The target was a DUF2442 domain-containing protein from Bacteroidales.

Target sequence: MALFLYITKTDYLGGLSVKLTFNDGVERTLDFSSFFKKNSHPQYNKYAAPALFKKFKIEGSNIVLGKNWDLMFPVEQLHTGVLL

Starting antibody Fv, numbered sequentially along each chain: VH: DVQLQESGPSLVKPSQTLSLTCSVTGDDDTENIWSWIRKFPGNRLEYMGFVDDDDETEYNPSLKSRISITRDTSKNQYYLDLNSVTTEDTATYYCANLQRYYWGQGTLVTVSA VL: DIVLTQSPATLSVTPGNSVSLSCRASQSVNSQVHWYQQKSHESPRLLIKYADEPESGIPSRFSGSGSGTDFTLSINSVETEDFGMYFCQQGKSDLYTFGGGTKLEIK

Backbone model:
């Protein structure tokens, strides 16, 4: 019985793309460019630079950008494969 | 508001090192990438490289043996050093933060004997 | 590295006419192409981000399109203030690259 969804493997693919494997065996290849195109707020847009984006952290199986957690993608959202 | 301003010599002799300073004022953010870009007399732009707020660098491969980009956070400055210049390095040099769309005004550097 | 090829190199136009500028990438950059205008003695000005999203304050006569490798900047009814250089820039790699530019000049 898996009580919590979590990431078992993370592969940075370059640019704004990440491949995630979850504890249920699901694999997602996520391209964050569509998120940044739709969400042009200055606080978020700087992370569309690959040199900043590639510094993402996994915290509680969420993807976190910025030392102050300026941008966070919850594990449940990542698991759907859709970034809104 | 963030402002970037280039400073340094306008004339450099061949084989010397071109050294420029970018002074940053008004910065109120972290997670920055500090870039140098140059424009040649034919209007071609070249991205030269960057240093980030973690002092990590990436350089254009065509310049990698000659270029160094460094920072002094106590002075809010970052620097370009380009070694062994030739007349082909004559260009207008810009410092920039392209993630936030800030550009300096540019400084023309002529390499001539 | 990712090479961006802009065409034409020079485009002569009478004010009031419309133009299209091309930018082609040597490999896919998804939608991570940005367009800049640079007038004489000025720093580059961002016009279009992410292929088709105008920057705030940019006149509606500027528009962008494309994805992958083929991108277009369109200027409807060119005004005299629009003459200058236009550059595309890819933002997909850590080290950005610029296209060779298109000079827009009065016919």
């Amino acid at each position: 019985m898996a009580l919590f969804l979590y990431i078992t493997k993370t592969d940075y693919l370059g640019g704004l793309s990440v491949k995630l494997t979850f504890n249920d065996g699901v694999e997602r290849t996520l391209d964050f460019s569509s998120f940044f195109k739709k969400n042009s707020h200055p606080q978020y847009n700087k992370y569309a630079a690959p040199a900043l984006f590639k510094k993402f952290k996994i915290e509680g199986s969420n993807i976190v950008l910025g030392k102050n957690w300026d941008l966070m993608f919850p594990v449940e959202q990542l698991h759907t494969g859709v970034l809104l | 508001d963030v402002q970037l301003q280039e400073s340094g010599p306008s004339l450099v002799k061949p084989s010397q090192t071109l050294s420029l300073t970018c002074s940053v004022t008004g910065d109120d953010d972290t997670e920055n990438i500090w870039s140098w870009i140059r424009k040649f007399p034919g209007n071609r732009l070249e991205y030269m490289g960057f240093v980030d707020d973690d002092d990590e660098t990436e350089y254009n491969p065509s310049l990698k043996s000659r270029i160094s980009i460094t920072r002094d956070t106590s002075k809010n400055q970052y620097y370009l050093d380009l070694n062994s210049v030739t007349t082909e390095d004559t260009a207008t040099y810009y410092c920039a933060n392209l993630q936030r769309y800030y550009w300096g005004q540019g400084t023309l550097v002529t390499v001539s004997a | 590295d990712i090479v961006l090829t802009q065409s034409p190199a020079t485009l002569s136009v009478t004010p009031g006419n419309s133009v299209s500028l091309s930018c082609r990438a040597s490999q896919s950059v998804n939608s991570q192409v940005h367009w800049y205008q640079q007038k004489s003695h000025e720093s580059p000005r961002l016009l279009i981000k992410y292929a088709d999203e105008p920057e705030s304050g940019i006149p509606s006569r500027f528009s962008g399109s494309g994805s992958g490798t083929d991108f277009t900047l369109s200027i409807n009814s060119v005004e005299t203030e629009d003459f200058g250089m236009y550059f595309c820039q890819q933002g997909k790699s850590d080290l950005y690259t610029f296209g060779g530019g298109t000079k827009l000049e009065i016919k």

All structures and outcomes described here were computed, and none has been confirmed by experiment.

## Round 1: heavy position 50

With heavy F50N, in CDR-H2, predicted binding got worse. Phe50 had rested against target Ala51, whereas asparagine found no lasting partner. Heavy Glu58 gained a salt bridge to target Lys54, but this apparently did not repay the lost nonpolar contact. The starting design remained the incumbent, the best so far.

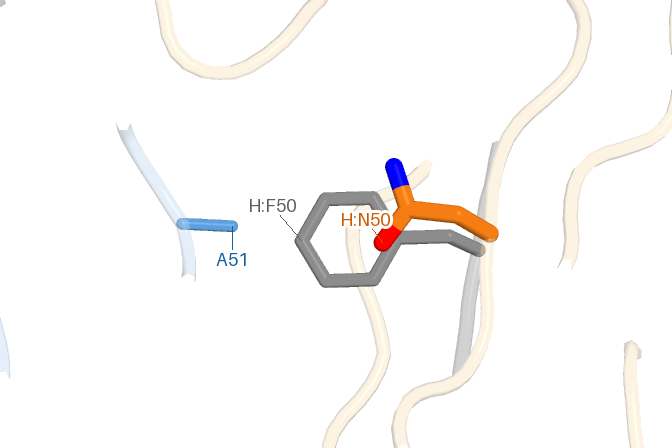
Heavy F50N beside target Ala51, with the old side chain gray, the new one orange and target residues blue. Here and below, any dashes link polar atoms that lie close in one sampled model; some don't hold up in repeat predictions, and the text doesn't count them.

## Round 2: light position 32

Light Q32M, in CDR-L1, was predicted to favor binding and was carried forward. Glutamine had touched only target Leu16, while methionine also reached Ser33 and Ala48, suggesting that a flexible, nonpolar side chain suited this patch. Elsewhere, heavy Glu58 paired with target Lys54, and light Tyr50 hydrogen-bonded to target Asn45.

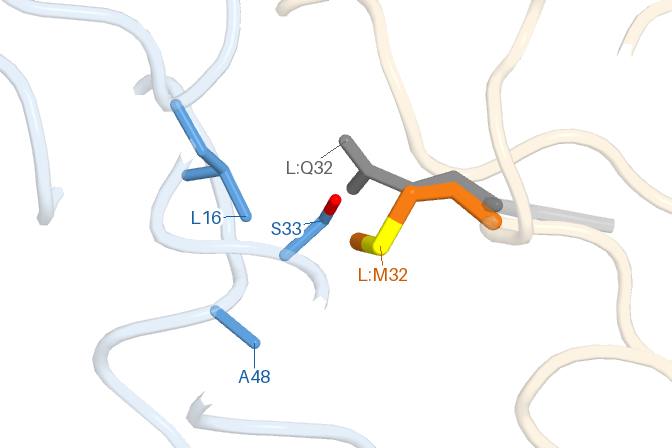
Light Q32M with target Leu16, Ser33 and Ala48.

## Round 3: CDR-H2, CDR-L1 and CDR-L3

After heavy D52L and D55G with light N30R and D94E, the binder was expected to bind more tightly, and all four were kept. Heavy position 52 traded a salt bridge with target Lys55 for hydrophobic contact with target Leu52, while heavy position 55 stayed unengaged. Light Arg30 turned a hydrogen bond with target Asp31 into a salt bridge. The longer light Glu94 preserved the bridge to target Lys54 and lay against Pro50 and Ala51.

Heavy Glu56 replaced Glu58 as a partner of target Lys54, and the recent contacts with target Ala48 and Asn45 lapsed. No single change could be credited.

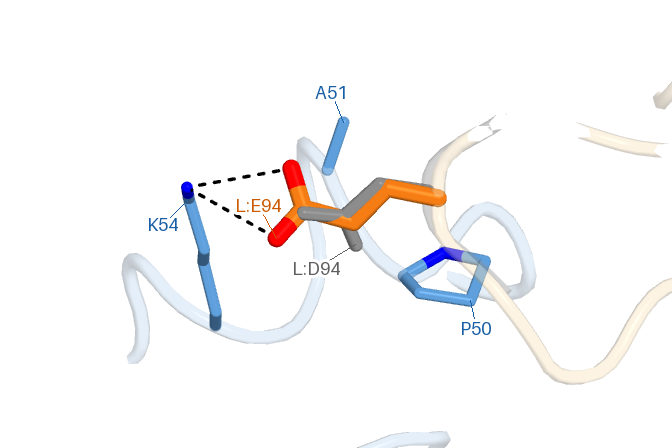
Light D94E with target Pro50, Ala51 and Lys54.

## Round 4: light position 94

The modelled interface with light E94Y was far worse than the incumbent's, and the change was discarded. Tyrosine still touched target Pro50 and Lys54 but lost Ala51 and the salt bridge. A bulky, neutral ring was probably a poor substitute for a carboxylate beside this lysine.

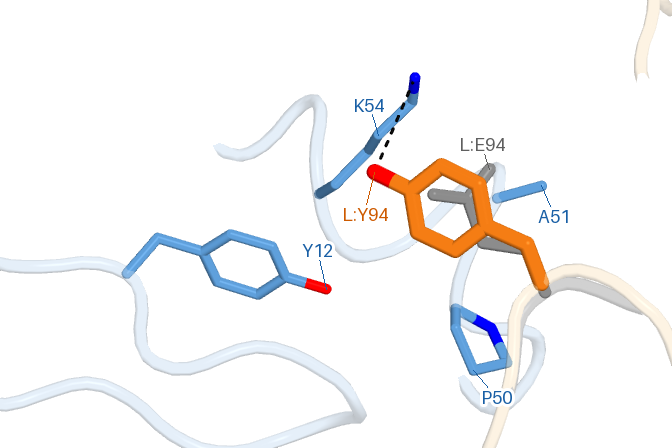
Light E94Y with target Tyr12, Pro50, Ala51 and Lys54.

## Round 5: the heavy CDRs and CDR-L2

When heavy D29Y, F50Y and R100K were combined with light D52N, predicted binding declined, and the set was dropped. Heavy position 29 lost its salt bridge to target Lys46, and light position 52 exchanged its bridge to target Lys37 for a hydrogen bond. Heavy position 100 lost a marginal contact with target Pro42. These losses may have outweighed the gains, which included a hydrogen bond from heavy Tyr50 to target Lys54 and a bridge from light Glu53 to target Lys37.

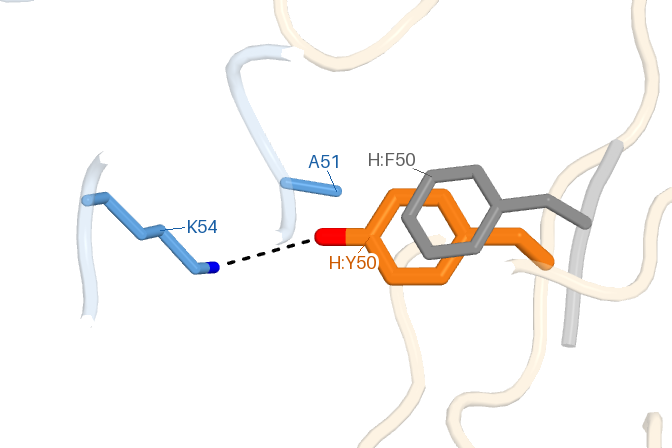
Heavy F50Y with target Ala51 and Lys54.

## Round 6: CDR-H1 and two light tyrosines

Heavy T30I and E31L with light Y50R and Y96W were predicted to be highly unfavorable and were rejected. The variant could not be placed reliably on the target, so its contacts were unknown. In the incumbent, heavy Thr30 made a backbone hydrogen bond to target Lys46, and heavy Glu31 hydrogen-bonded to target Tyr47 and the Lys67 backbone. Light Tyr50 lay against target Phe36 and Lys37, and light Tyr96 against target Pro50. Arginine near Lys37 might have been repelled, but the cause could not be isolated.

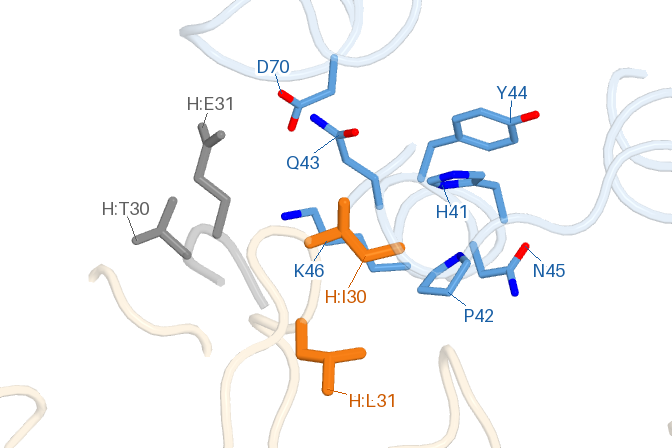
Heavy E31L and T30I laid onto the earlier design's pose, near target His41 to Lys46 and Asp70.

## Round 7: light position 32

After light M32E, the binder was expected to bind more loosely, so methionine stayed. Glutamate retained contact with target Ser33 but not Leu16. Methionine had now outperformed both glutamine and glutamate, consistent with a preference for nonpolar character beside that leucine.

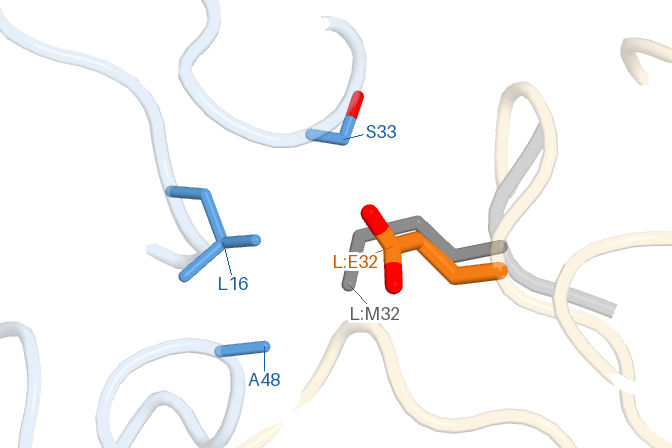
Light M32E with target Leu16, Ser33 and Ala48.

## Round 8: CDR-H1, CDR-L2 and CDR-L3

The computed interface for heavy D29E with light Y50A, D52Y and Y96N fell far below the incumbent's, and none was retained. Heavy Glu29 preserved the salt bridge to target Lys46, but all three light positions disengaged. Their packing against target Phe36, Lys37 and Pro50 disappeared, as did the bridge to Lys37, making the light changes the likelier cause.

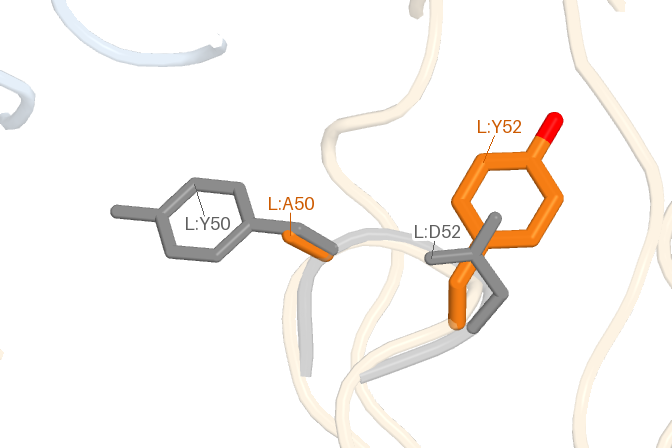
Light Y50A and D52Y, with the old binder laid onto the new pose and no target residue close enough to draw.

## Round 9: CDR-H3 and CDR-L3

With heavy Q99E and light K92Y, predicted binding improved, and the pair entered the incumbent. Heavy Glu99 still touched target Lys46 and Ala49 but exchanged Asn45 for Ala48. Light Lys92 had only grazed target Gly15 and Pro50, whereas tyrosine settled against Gly14 and Gly15, where the absence of side chains can let a ring approach the backbone. Light Glu53 also gained a bridge to target Lys38. Both changes made the binder more negative, which may have suited this lysine-rich surface.

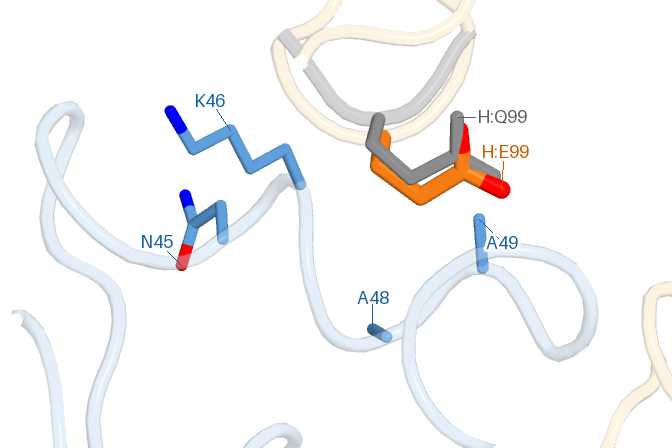
Heavy Q99E with target Asn45, Lys46, Ala48 and Ala49.

## Round 10: four heavy acidic residues

Heavy D29I, E31D, D54G and E56D together were predicted to be roughly neutral and were not adopted. Heavy Ile29 lost the bridge to target Lys46, but heavy Asp31 took it over, giving up glutamate's contacts with target Tyr47, Gly66 and Lys67. Heavy Gly54 released target Lys55, while heavy Asp56 held Lys55 but lost Lys54. The acids in these loops appeared partly redundant.

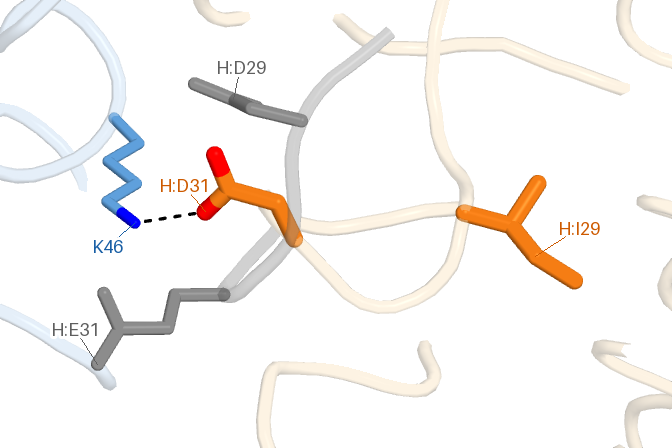
Heavy E31D and D29I near target Lys46, with the old binder laid onto the new pose.

## Round 11: light position 50

After light Y50L, weaker binding was expected, and tyrosine was retained. Leucine still met target Phe36 and Lys37 but missed Ser33, and light Met32, heavy Ile33 and heavy Glu99 each lost a contact. Hydrophobicity alone seemed insufficient, perhaps because the broad ring also helped to seat the neighboring loops.

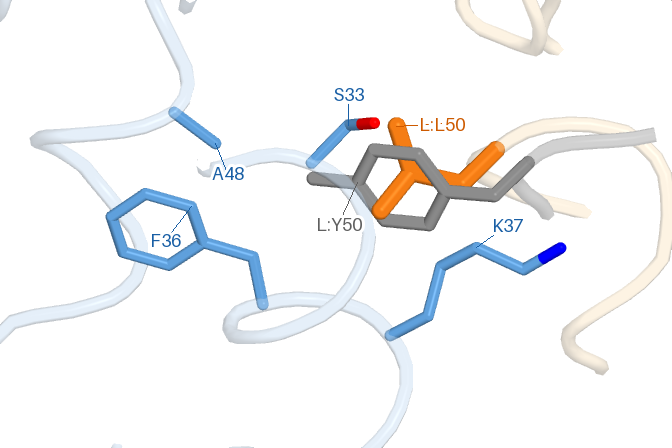
Light Y50L with target Ser33, Phe36, Lys37 and Ala48.

## Round 12: light positions 50 and 92

The modelled interface with light Y50E and Y92N was poorer than the incumbent's, and both were discarded. Light Glu50 made only a backbone hydrogen bond to target Lys37, with no salt bridge to replace the ring's packing. Light Asn92 merely brushed target Gly15 and Pro50. Small polar side chains apparently could not supply the surface of the two rings.

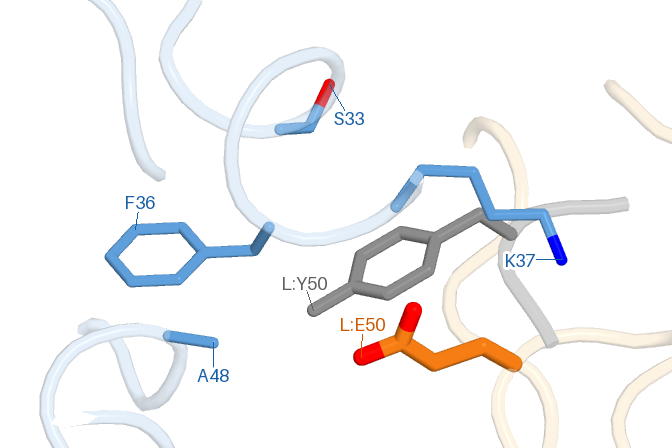
Light Y50E with target Ser33, Phe36, Lys37 and Ala48.

## Round 13: light positions 91 and 94

With light G91V and E94L, predicted binding worsened, leaving the incumbent in place. Valine, like glycine, made only marginal contact. Leucine reproduced glutamate's packing against target Pro50, Ala51 and Lys54 but could not form the salt bridge. Together with round 4, this suggested that the charge mattered, although the valine may have contributed.

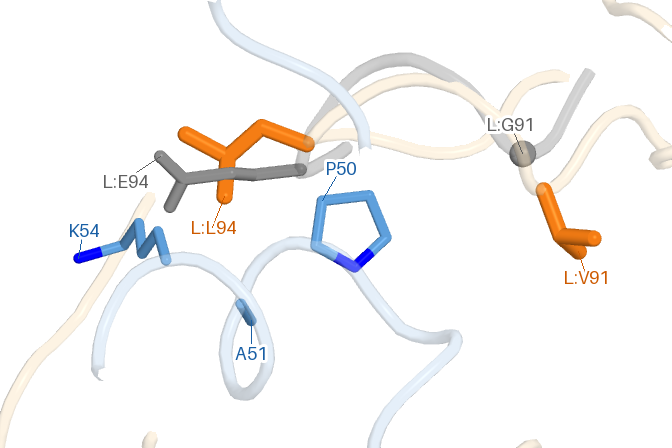
Light E94L and G91V with target Pro50, Ala51 and Lys54.

## Round 14: heavy positions 30 and 33

Heavy T30Y with I33W was computed to be about neutral and was not carried forward. Heavy Tyr30 lost the backbone hydrogen bond to target Lys46. Heavy Trp33 met target Asn45 and Lys46, where isoleucine had met Ala49 and Leu52. Neighboring heavy Asp29 and Glu31 lost polar contacts, while heavy Phe50, Glu58 and Arg100 gained packing, so the exchanges may have cancelled.

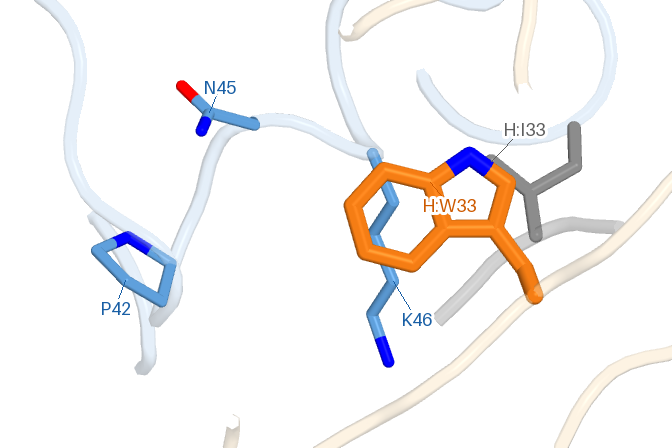
Heavy I33W near target Pro42, Asn45 and Lys46, with the old binder laid onto the new pose.

## Round 15: light position 92

After light Y92F, the binder was expected to bind much as before, and tyrosine stayed. Phenylalanine covered the same target Gly14 and Gly15, and light Arg30 added a hydrogen bond to the Gly14 backbone. The tyrosine hydroxyl therefore appeared dispensable.

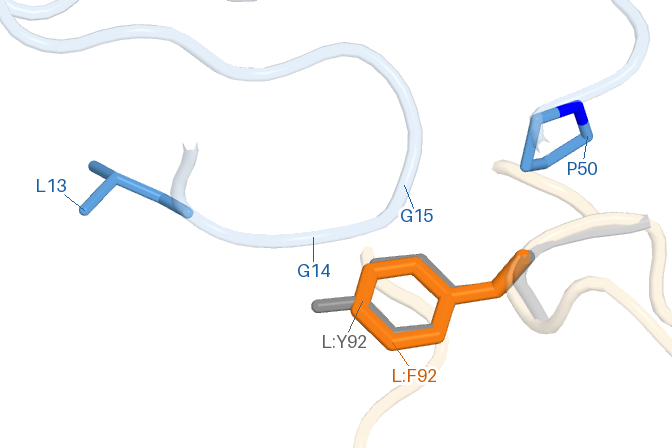
Light Y92F with target Leu13, Gly14, Gly15 and Pro50.

## Round 16: heavy positions 29 and 52

The computed interface with heavy D29S and L52I roughly matched the incumbent's, and neither was adopted. Heavy Ser29 gave up the salt bridge and only grazed target Lys46. Heavy Ile52 kept contact with target Leu52 and added Ala51. Either the bridge contributed little or the extra packing offset its loss.

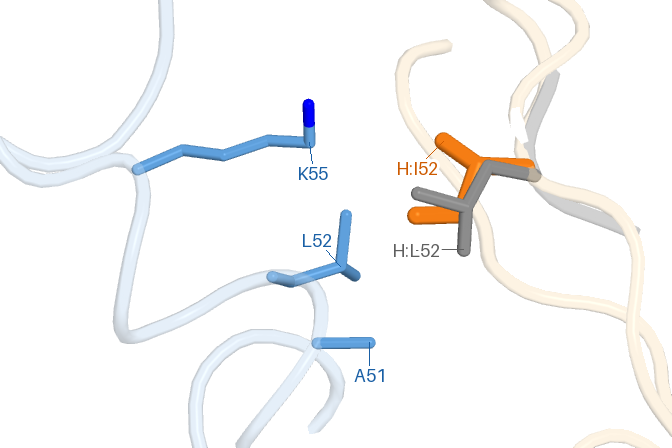
Heavy L52I with target Ala51, Leu52 and Lys55.

## What the predictions favored

The best design emerged from round 9 and carried heavy D52L, D55G and Q99E with light N30R, Q32M, K92Y and D94E. It was predicted to bind far better than the start, with a confidently modelled interface.

Final sequence: VH: DVQLQESGPSLVKPSQTLSLTCSVTGDDDTENIWSWIRKFPGNRLEYMGFVLDDGETEYNPSLKSRISITRDTSKNQYYLDLNSVTTEDTATYYCANLERYYWGQGTLVTVSA VL: DIVLTQSPATLSVTPGNSVSLSCRASQSVRSMVHWYQQKSHESPRLLIKYADEPESGIPSRFSGSGSGTDFTLSINSVETEDFGMYFCQQGYSELYTFGGGTKLEIK

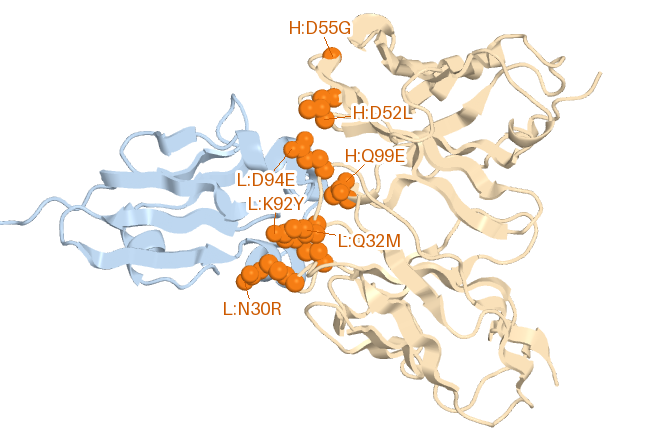
The final complex, with the target pale blue, the binder pale orange and side chains that differ from the start as orange spheres.

The predictions favored nonpolar and aromatic packing flanked by acids facing the target's lysines. Single changes gave the clearest support to light Glu94 at target Lys54, light Tyr50 at target Phe36 and Lys37, light Met32 at target Leu16, and heavy Phe50 at target Ala51.

Grouped changes lent weaker support to a ring at light 92 over target Gly14 and Gly15, where tyrosine and phenylalanine served equally. They also suggested leucine or isoleucine at heavy 52, glutamate at heavy 99, arginine at light 30 opposite target Asp31, and keeping light Asp52 and Tyr96. CDR-H1 and the CDR-H2 acids tolerated some rearrangement.

The changes to avoid, according to the predictions, were removing the acid at light 94, replacing the ring at light 50, and putting polar side chains at light 32 or a small polar one at heavy 50.